# What does bS20 ask of a minibinder?

The target is the small ribosomal subunit protein bS20 from a member of the Patescibacteria group.

Target sequence: MAITSSAKKAIRVAEHRQVFNVHRKQMILSLERQVRKALTAGDVSGAKALLPKMYQAIDKAAKTKFIKKNTAARMKSRVAARVNKGTKK

Starting binder sequence, the first parent sequence: SIAEKIKRLKLRMFILGDKIEKIIDDSEDLEEIKAVTAEAREAYEEFAKYSDDPEEIAAVKAAIERMENTDDINELSDALMDMEEALL

The two are predicted to dock like this:
Amino acid sequence: MAITSSAKKAIRVAEHRQVFNVHRKQMILSLERQVRKALTAGDVSGAKALLPKMYQAIDKAAKTKFIKKNTAARMKSRVAARVNKGTKK
Amino acid sequence: SIAEKIKRLKLRMFILGDKIEKIIDDSEDLEEIKAVTAEAREAYEEFAKYSDDPEEIAAVKAAIERMENTDDINELSDALMDMEEALL
Repeated sequence: MAITSSAKKAIRVAEHRQVFNVHRKQMILSLERQVRKALTAGDVSGAKALLPKMYQAIDKAAKTKFIKKNTAARMKSRVAARVNKGTKK
Repeated sequence: SIAEKIKRLKLRMFILGDKIEKIIDDSEDLEEIKAVTAEAREAYEEFAKYSDDPEEIAAVKAAIERMENTDDINELSDALMDMEEALL
């Protein structure tokens, strides 16, 4: 059974979207990594300064339906918990 | 090249992670999540043969073990994000 031109194009479009979705999530994770690195270095002020940018990126991803609201809530809760841990004592 | 293999294996694990995240958001079907986690474990084992960063290897391994050993969706999601962050 031969793959038609339309079927071949559909496969390539799906692959491109998969890579694109990975890159969008990596951008958010990169901000989270920066928060973690700041906390490890003892720079709590720097970690807190990144939170508005991070929340904005997460909220935008949820608004454009790249991630669902439940995923966005989990991401926000995760980064807030890390910052709160780093500010204890 | 080895660098290209590492890059492809990291991308594979990111793609599997995105698939798991979608299952969590859509159905929370643990059996399906664990099946995809097993695929991520296979990719990790090949990745570990080529990676020269022991911290990266250890962090990814620990995250995958957490994903394998919990039935709590929130813990699974957290471990998944740890895996993805370690692979950056």

Every structure and every binding outcome below is a computer prediction; none has been measured.

## 1. Glu85→Tyr

What happens when Glu85, near the end of the binder's helix 4, becomes tyrosine?

Result: The modelled interface deteriorates sharply, so the parent sequence stays as it is. Glu85 forms salt bridges with target Arg36 and Arg78, and its backbone hydrogen-bonds to target Arg33. It also sits near target Glu32, a like charge. Tyr85 has no reliably predicted placement, so the contacts do not explain the size of the loss.

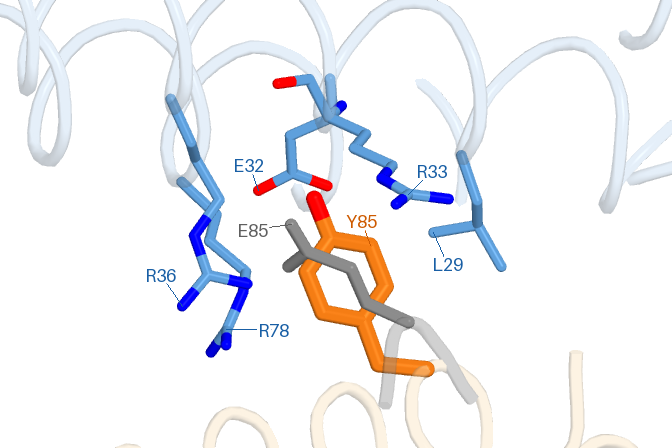
Glu85→Tyr in close-up, with the old side chain in gray, the new one in orange and target Leu29, Glu32, Arg33, Arg36 and Arg78 in blue. Dashes in these pictures mark polar contacts in a single prediction; the description keeps to bonds found in a majority of the models.

## 2. Asp82→Tyr

One helical turn earlier, does tyrosine suit the binder better than Asp82?

Result: No, the modelled interface deteriorates, and Asp82 is kept. In the parent sequence it forms salt bridges with target Arg78 and Arg82. The model gives no dependable position for Tyr82. A likely reason is charge: tyrosine is normally neutral and cannot replace an acid between two arginines.

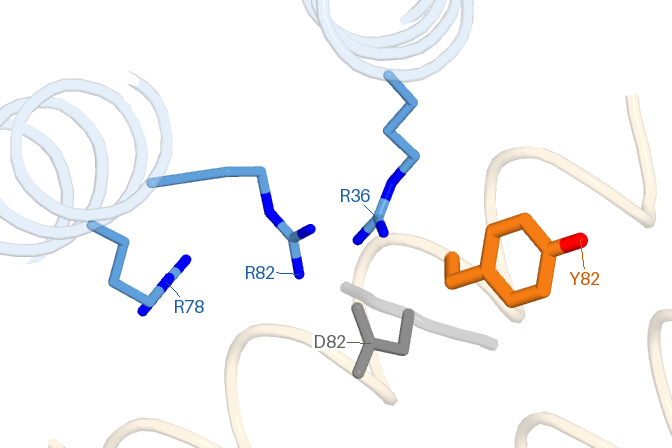
Close-up of Asp82→Tyr with target Arg36, Arg78 and Arg82.

## 3. Asp18→Leu

On the binder's helix 1, what does replacing Asp18 with leucine do?

Result: The modelled interface improves, and Leu18 enters the parent sequence. Asp18 makes no steady contact with the target, whereas Leu18 packs against target Asn21, Val22 and Lys25. Nearby, binder Leu11 now reaches Val22, and Phe14 reaches Lys25 and Leu29. Glu84 stops packing on Lys25 but keeps its salt bridge there. The gain probably reflects a greasy side chain filling a spot that the acid leaves unused.

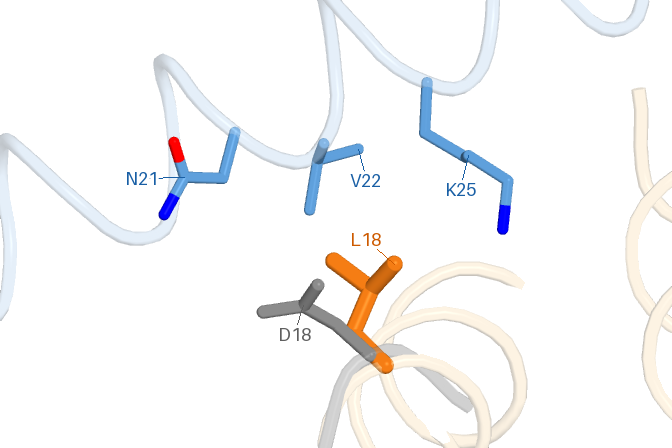
Close-up of Asp18→Leu with target Asn21, Val22 and Lys25.

## 4. Ile15→Lys/Leu88→Thr

Two changes arrive together, one on helix 1 and one in the binder's C-terminal loop. How does the pair fare?

Result: The modelled interface deteriorates, and neither change is carried forward. Ile15 packs on target Gln18, but Lys15 makes only slight contact with it. Leu88 packs on target Gln26, Leu29 and Arg33, while Thr88 keeps only a hydrogen bond to Arg33. New salt bridges from binder Glu75 to Arg78 and from Asp78 to Arg82 do not make up the difference. Lost hydrophobic packing may be the cause, though the two changes cannot be separated.

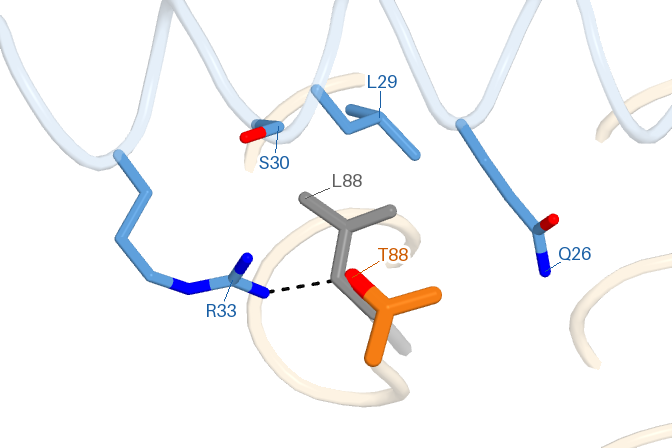
Close-up of Leu88→Thr with target Gln26, Leu29, Ser30 and Arg33.

## 5. Leu11→Phe/Ser77→Arg

What if Leu11 on helix 1 becomes phenylalanine while Ser77 on helix 4 becomes arginine?

Result: The modelled interface deteriorates sharply; the parent sequence is unchanged. Leu11 packs on target Val22, and Ser77 only grazes target Arg74. Neither new side chain has a trustworthy placement. Arg77 would bring positive charge towards Arg74, which may hurt, but this design cannot show how much each change contributes.

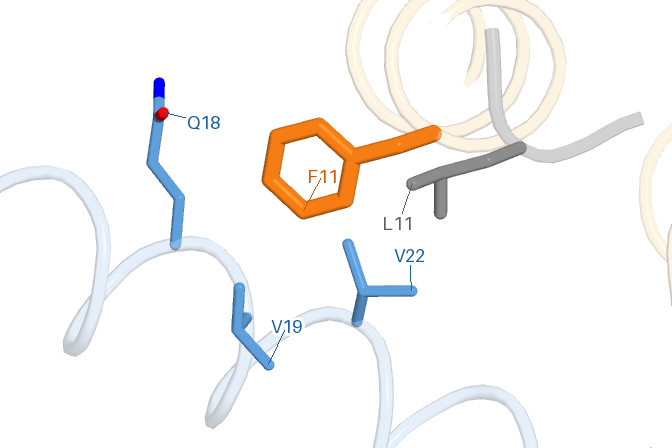
Close-up of Leu11→Phe with target Gln18, Val19 and Val22.

## 6. Glu84→Leu/Glu85→Lys

Can the binder give up two neighbouring acids at the end of helix 4?

Result: The modelled interface deteriorates sharply, and both glutamates remain. Glu84 forms a salt bridge with target Lys25 and packs on Leu29. Glu85 forms salt bridges with Arg36, Arg78 and Arg82. Neither replacement is confidently placed. The pair removes two negative charges and adds a positive one beside a basic surface, a plausible reason for the joint loss.

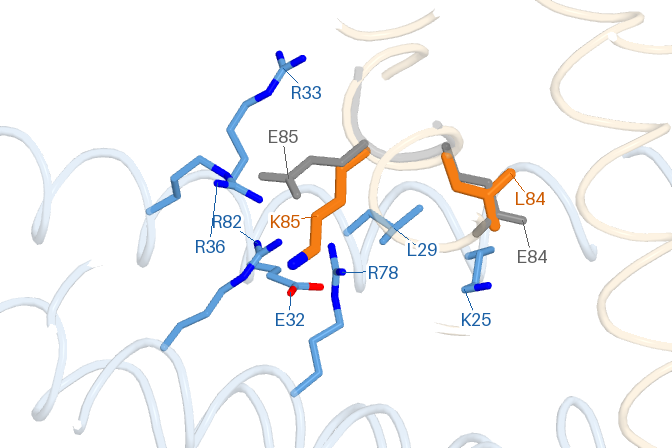
Glu84→Leu/Glu85→Lys, laid onto the earlier design's pose, with target Lys25, Leu29, Glu32, Arg33, Arg36, Arg78 and Arg82.

## 7. Asp25→Ala

How much depends on the side chain of Asp25 on helix 1?

Result: A great deal, it seems: the modelled interface deteriorates sharply, and Asp25 stays. It hydrogen-bonds to target Thr71 and packs on target Lys68. Ala25 has no settled pose in the model. Alanine's small, nonpolar side chain cannot make that hydrogen bond, which probably contributes to the loss.

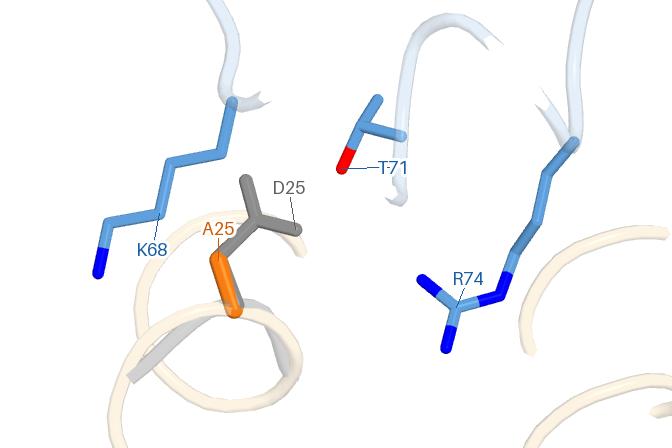
Asp25→Ala, laid onto the earlier design's pose, with target Lys68, Thr71 and Arg74.

## 8. Glu85→Tyr, with Leu18 present

The first change returns, now in a parent sequence that carries Leu18. Is the outcome the same?

Result: No, this time the modelled interface improves, and Tyr85 is carried forward. The salt bridges of Glu85 disappear, along with its like-charge closeness to target Glu32. Tyr85 instead packs on Leu29, Glu32, Arg33 and Arg36. Elsewhere, Leu18 gains contact with target Phe66, and the side chain of Asp25 hydrogen-bonds to the backbone of Lys68. Tyrosine's broad aromatic ring may account for the new packing. Leu18 is the only difference in background, but the contacts do not show how it reverses the outcome.

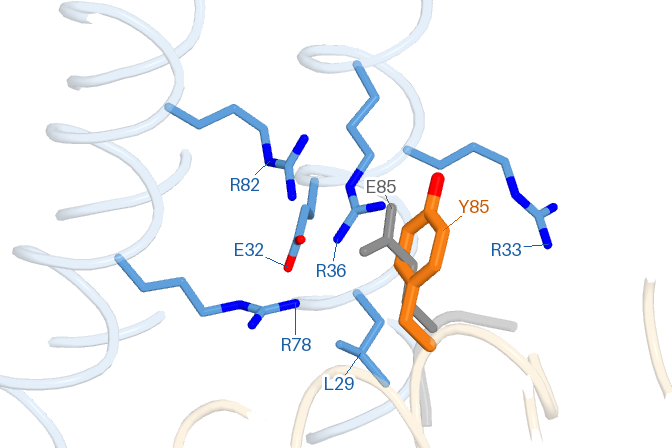
Close-up of Glu85→Tyr with target Leu29, Glu32, Arg33, Arg36, Arg78 and Arg82.

## 9. Glu21→Ala/Leu88→His

What follows from trimming Glu21 on helix 1 to alanine and placing histidine at loop position 88?

Result: The modelled interface deteriorates sharply, so neither change is kept. Glu21 forms a salt bridge with target Lys25 and packs on Thr71; Leu88 packs on Gln26, Leu29 and Arg33. Both replacements lack a confident placement. Alanine cannot pair with lysine, and histidine is more polar than leucine, so either change could be costly.

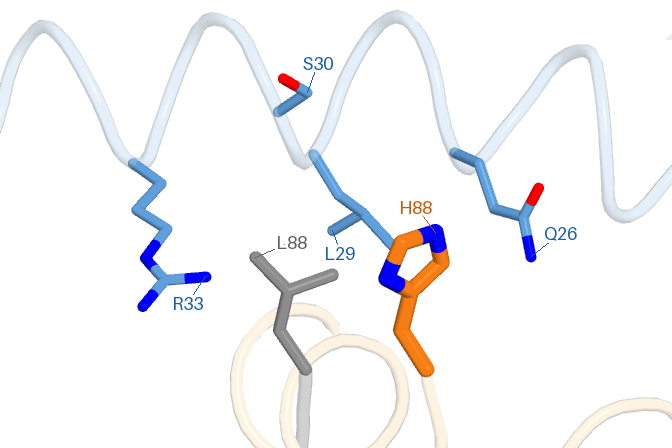
Close-up of Leu88→His with target Gln26, Leu29, Ser30 and Arg33.

## 10. Leu18→Gln/Glu84→Leu

What if position 18 turns polar while position 84 turns greasy?

Result: The modelled interface deteriorates sharply, and the parent sequence keeps Leu18 and Glu84. Leu18 packs on target Asn21, Val22, Lys25 and Phe66, while Glu84 holds Lys25 through a salt bridge and packing. Neither new side chain is placed reliably. The swap puts polarity where packing was and removes charge where a salt bridge was, a reasonable but unseparated explanation.

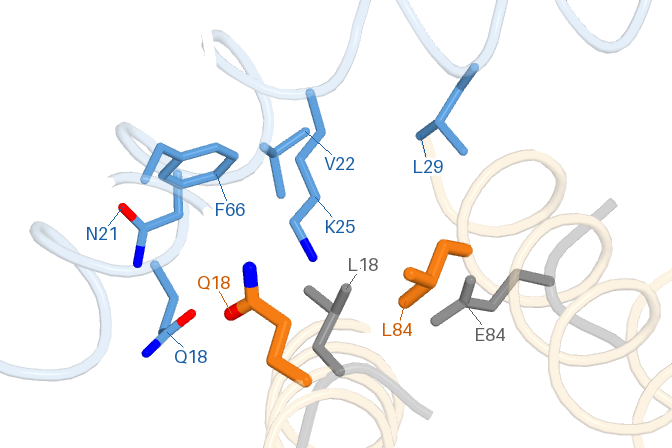
Close-up of Leu18→Gln/Glu84→Leu with target Gln18, Asn21, Val22, Lys25, Leu29 and Phe66.

## 11. Glu21→Ile/Leu88→Ile

Does isoleucine serve at both position 21 and position 88?

Result: The modelled interface deteriorates sharply, and both changes are dropped. Ile21 still packs on target Lys25 but loses the salt bridge and the contact with Thr71. Ile88 keeps Leu29 but loses Gln26 and Arg33. Isoleucine's lack of charge may matter at position 21, but the share of each change is unknown.

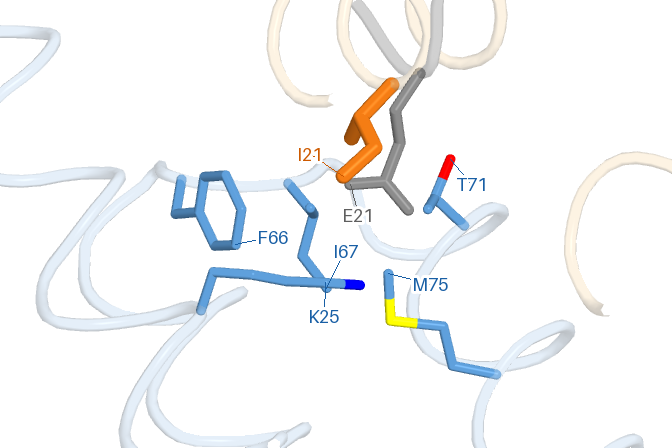
Close-up of Glu21→Ile with target Lys25, Phe66, Ile67, Thr71 and Met75.

## 12. Glu84→Gln

Glutamine is nearly the same size as glutamate. Is it an adequate substitute at position 84?

Result: It is not; the modelled interface deteriorates sharply, and Glu84 remains. Gln84 still packs on target Lys25 and hydrogen-bonds to it, but the salt bridge is gone. Binder Glu21, Asn74 and Asp78 also each lose a contact. With size nearly constant, the missing negative charge is the likeliest reason.

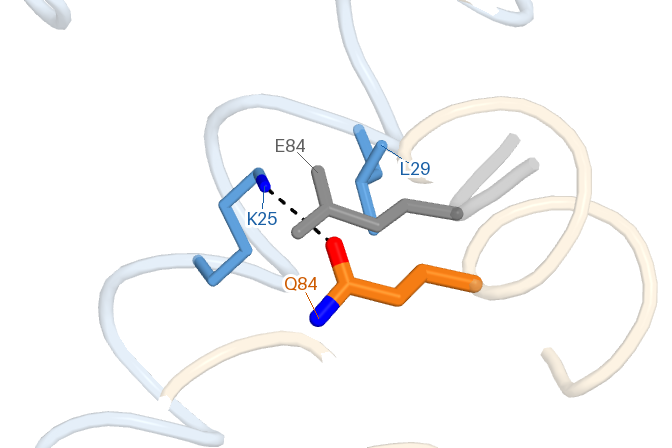
Close-up of Glu84→Gln with target Lys25 and Leu29.

## 13. Asp82→Arg

What does reversing the charge at position 82 do?

Result: The modelled interface deteriorates sharply, and Asp82 stays in the parent sequence. It now forms salt bridges with target Arg36 and Arg78. Arg82 is not confidently placed, and repulsion between like charges is a probable cause.

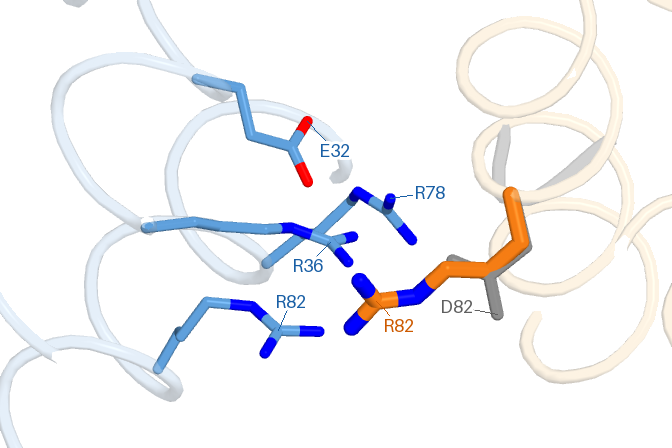
Asp82→Arg, laid onto the earlier design's pose, with target Glu32, Arg36, Arg78 and Arg82.

## 14. Asp78→Leu

Could a greasy side chain replace Asp78, also on helix 4?

Result: The modelled interface deteriorates sharply, so Asp78 is retained. Its side chain forms a salt bridge with target Arg78, and its backbone hydrogen-bonds to the same residue. Leu78 has no clear predicted position. Leucine carries no charge to pair with arginine, which may explain the loss.

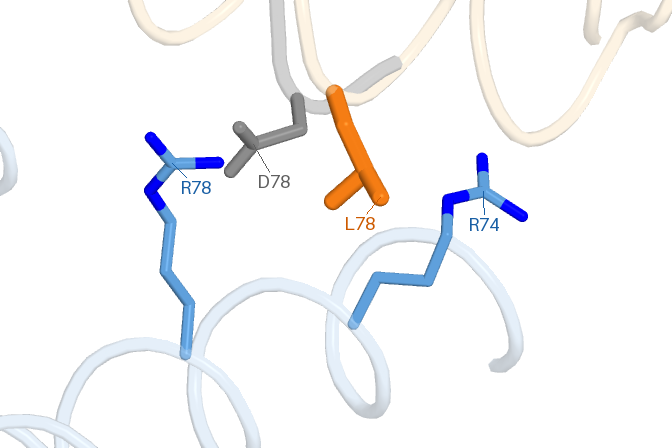
Close-up of Asp78→Leu with target Arg74 and Arg78.

## 15. Leu18→Phe

If a hydrophobic side chain sits at position 18, is a larger, aromatic one as good?

Result: Far from it: the modelled interface deteriorates sharply, and Leu18 stays. Phe18 still packs on target Asn21 and Phe66 but loses Val22 and Lys25. Around it, Asp25 gives up its hydrogen bond to the backbone of Lys68 and gains a salt bridge with Arg74, while Glu28 and Asn74 lose their contacts with Arg74. The bulkier ring probably fits this spot less well.

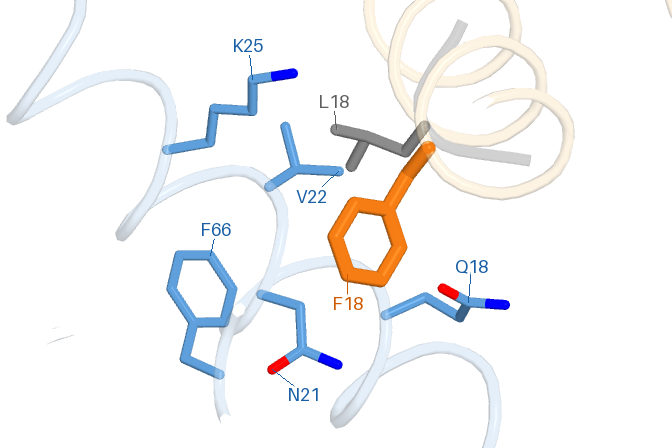
Close-up of Leu18→Phe with target Gln18, Asn21, Val22, Lys25 and Phe66.

## 16. Asp25→His/Leu88→Met

How does the binder respond to histidine at position 25 together with methionine at position 88?

Result: The modelled interface deteriorates sharply, and neither change is adopted. Asp25 hydrogen-bonds to Thr71 and to the backbone of Lys68; Leu88 packs on Gln26, Leu29 and Arg33. Neither replacement settles in the model. Histidine lacks aspartate's negative charge, a possible drawback beside Lys68, but the effect of Met88 cannot be separated.

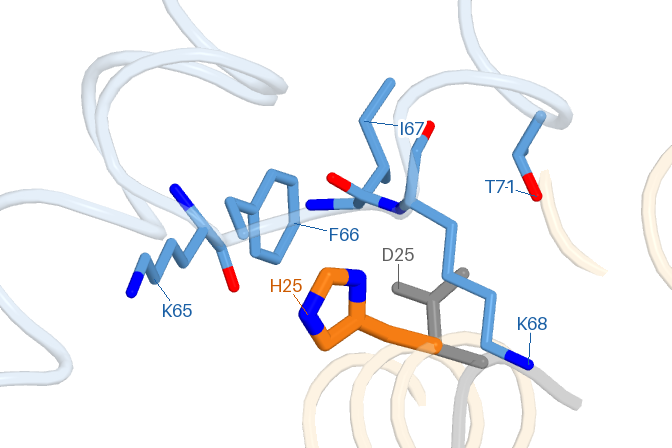
Close-up of Asp25→His with target Lys65, Phe66, Ile67, Lys68 and Thr71.

## 17. Glu21→Gln/Ser77→Phe

What if position 21 becomes glutamine and position 77 becomes phenylalanine?

Result: The modelled interface improves, and both changes join the parent sequence. Gln21 exchanges the salt bridge with target Lys25 for a hydrogen bond and packs on Ile67 instead of Thr71. Phe77 packs on Thr71, Arg74 and Met75, where Ser77 hardly made contact. Binder Met81 also gains contact with Lys25. The larger aromatic side chain offers more packing surface, but the credit belongs to the pair.

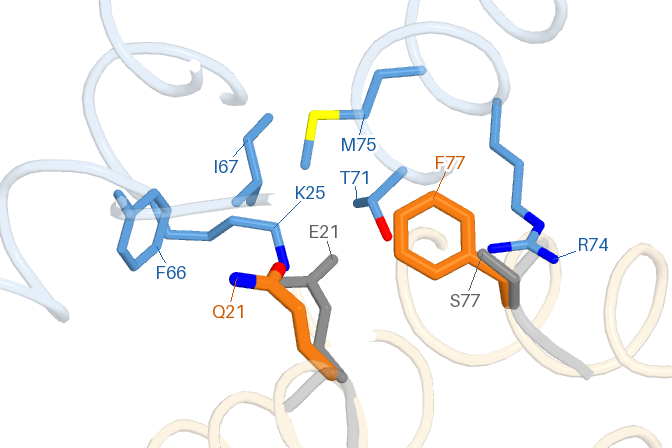
Close-up of Glu21→Gln/Ser77→Phe with target Lys25, Phe66, Ile67, Thr71, Arg74 and Met75.

## 18. Ile15→Asn/Tyr85→Gln

Can polar side chains take over at positions 15 and 85?

Result: The modelled interface deteriorates sharply, and both changes are rejected. Asn15 packs on target Gln18 and adds a hydrogen bond to it. Gln85 hydrogen-bonds to Arg33 through its backbone and to the backbone of Leu29 through its side chain, but loses the packing on Glu32 and Arg36. Losing the aromatic ring may outweigh the new hydrogen bonds, though the changes are not tested apart.

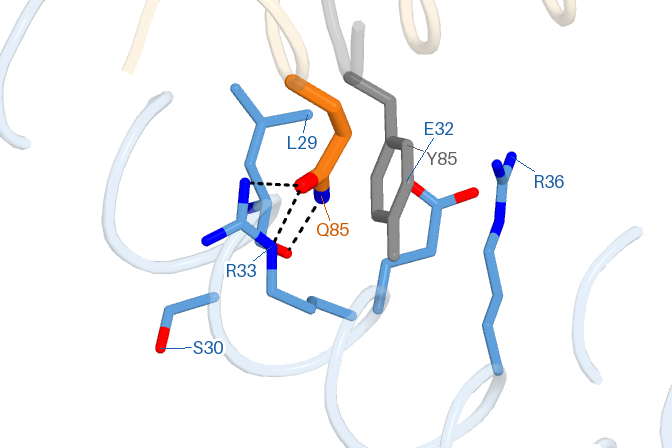
Close-up of Tyr85→Gln with target Leu29, Ser30, Glu32, Arg33 and Arg36.

## The best design

The overall best is the parent sequence from design 17, carrying Asp18→Leu, Glu85→Tyr, Glu21→Gln and Ser77→Phe. Its modelled interface is far better than that of the starting sequence.

Final binder sequence: SIAEKIKRLKLRMFILGLKIQKIIDDSEDLEEIKAVTAEAREAYEEFAKYSDDPEEIAAVKAAIERMENTDDINELFDALMDMEYALL

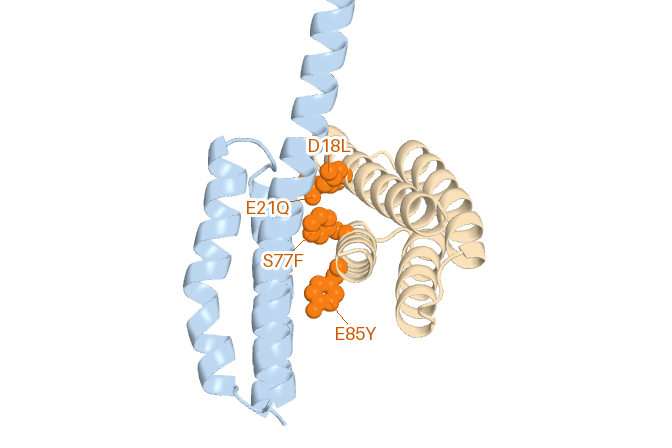
The whole final complex, with the target in pale blue, the binder in pale orange and the side chains that differ from the start as orange spheres.

## What this target wants from a binder

The predictions favor acids facing the target's many lysines and arginines. Asp25, Asp78, Asp82 and Glu84 each fare worse when changed alone, and even the close match Gln84 falls well short. Avoid neutral or positive replacements there.

Between these charges, the predictions favor well-fitted packing. Position 18 wants leucine: aspartate leaves it unused, and phenylalanine is far worse. Position 85 favors tyrosine, but only once Leu18 is present; lysine and glutamine fail there in paired changes. At position 88, threonine, histidine, isoleucine and methionine all appear in losing pairs, so keeping leucine is sensible but not proven. The same caution applies to Ile15 and Leu11.

Gln21 and Phe77 are favored as a pair. Position 21 therefore does not strictly need an acid, although alanine and isoleucine appear there only in losing pairs. At position 77, an aromatic side chain looks more promising than arginine, again with its partner change in doubt.

The broader lesson is to match charge with charge, fill greasy spots with the right size, and retest a failed change when its surroundings change.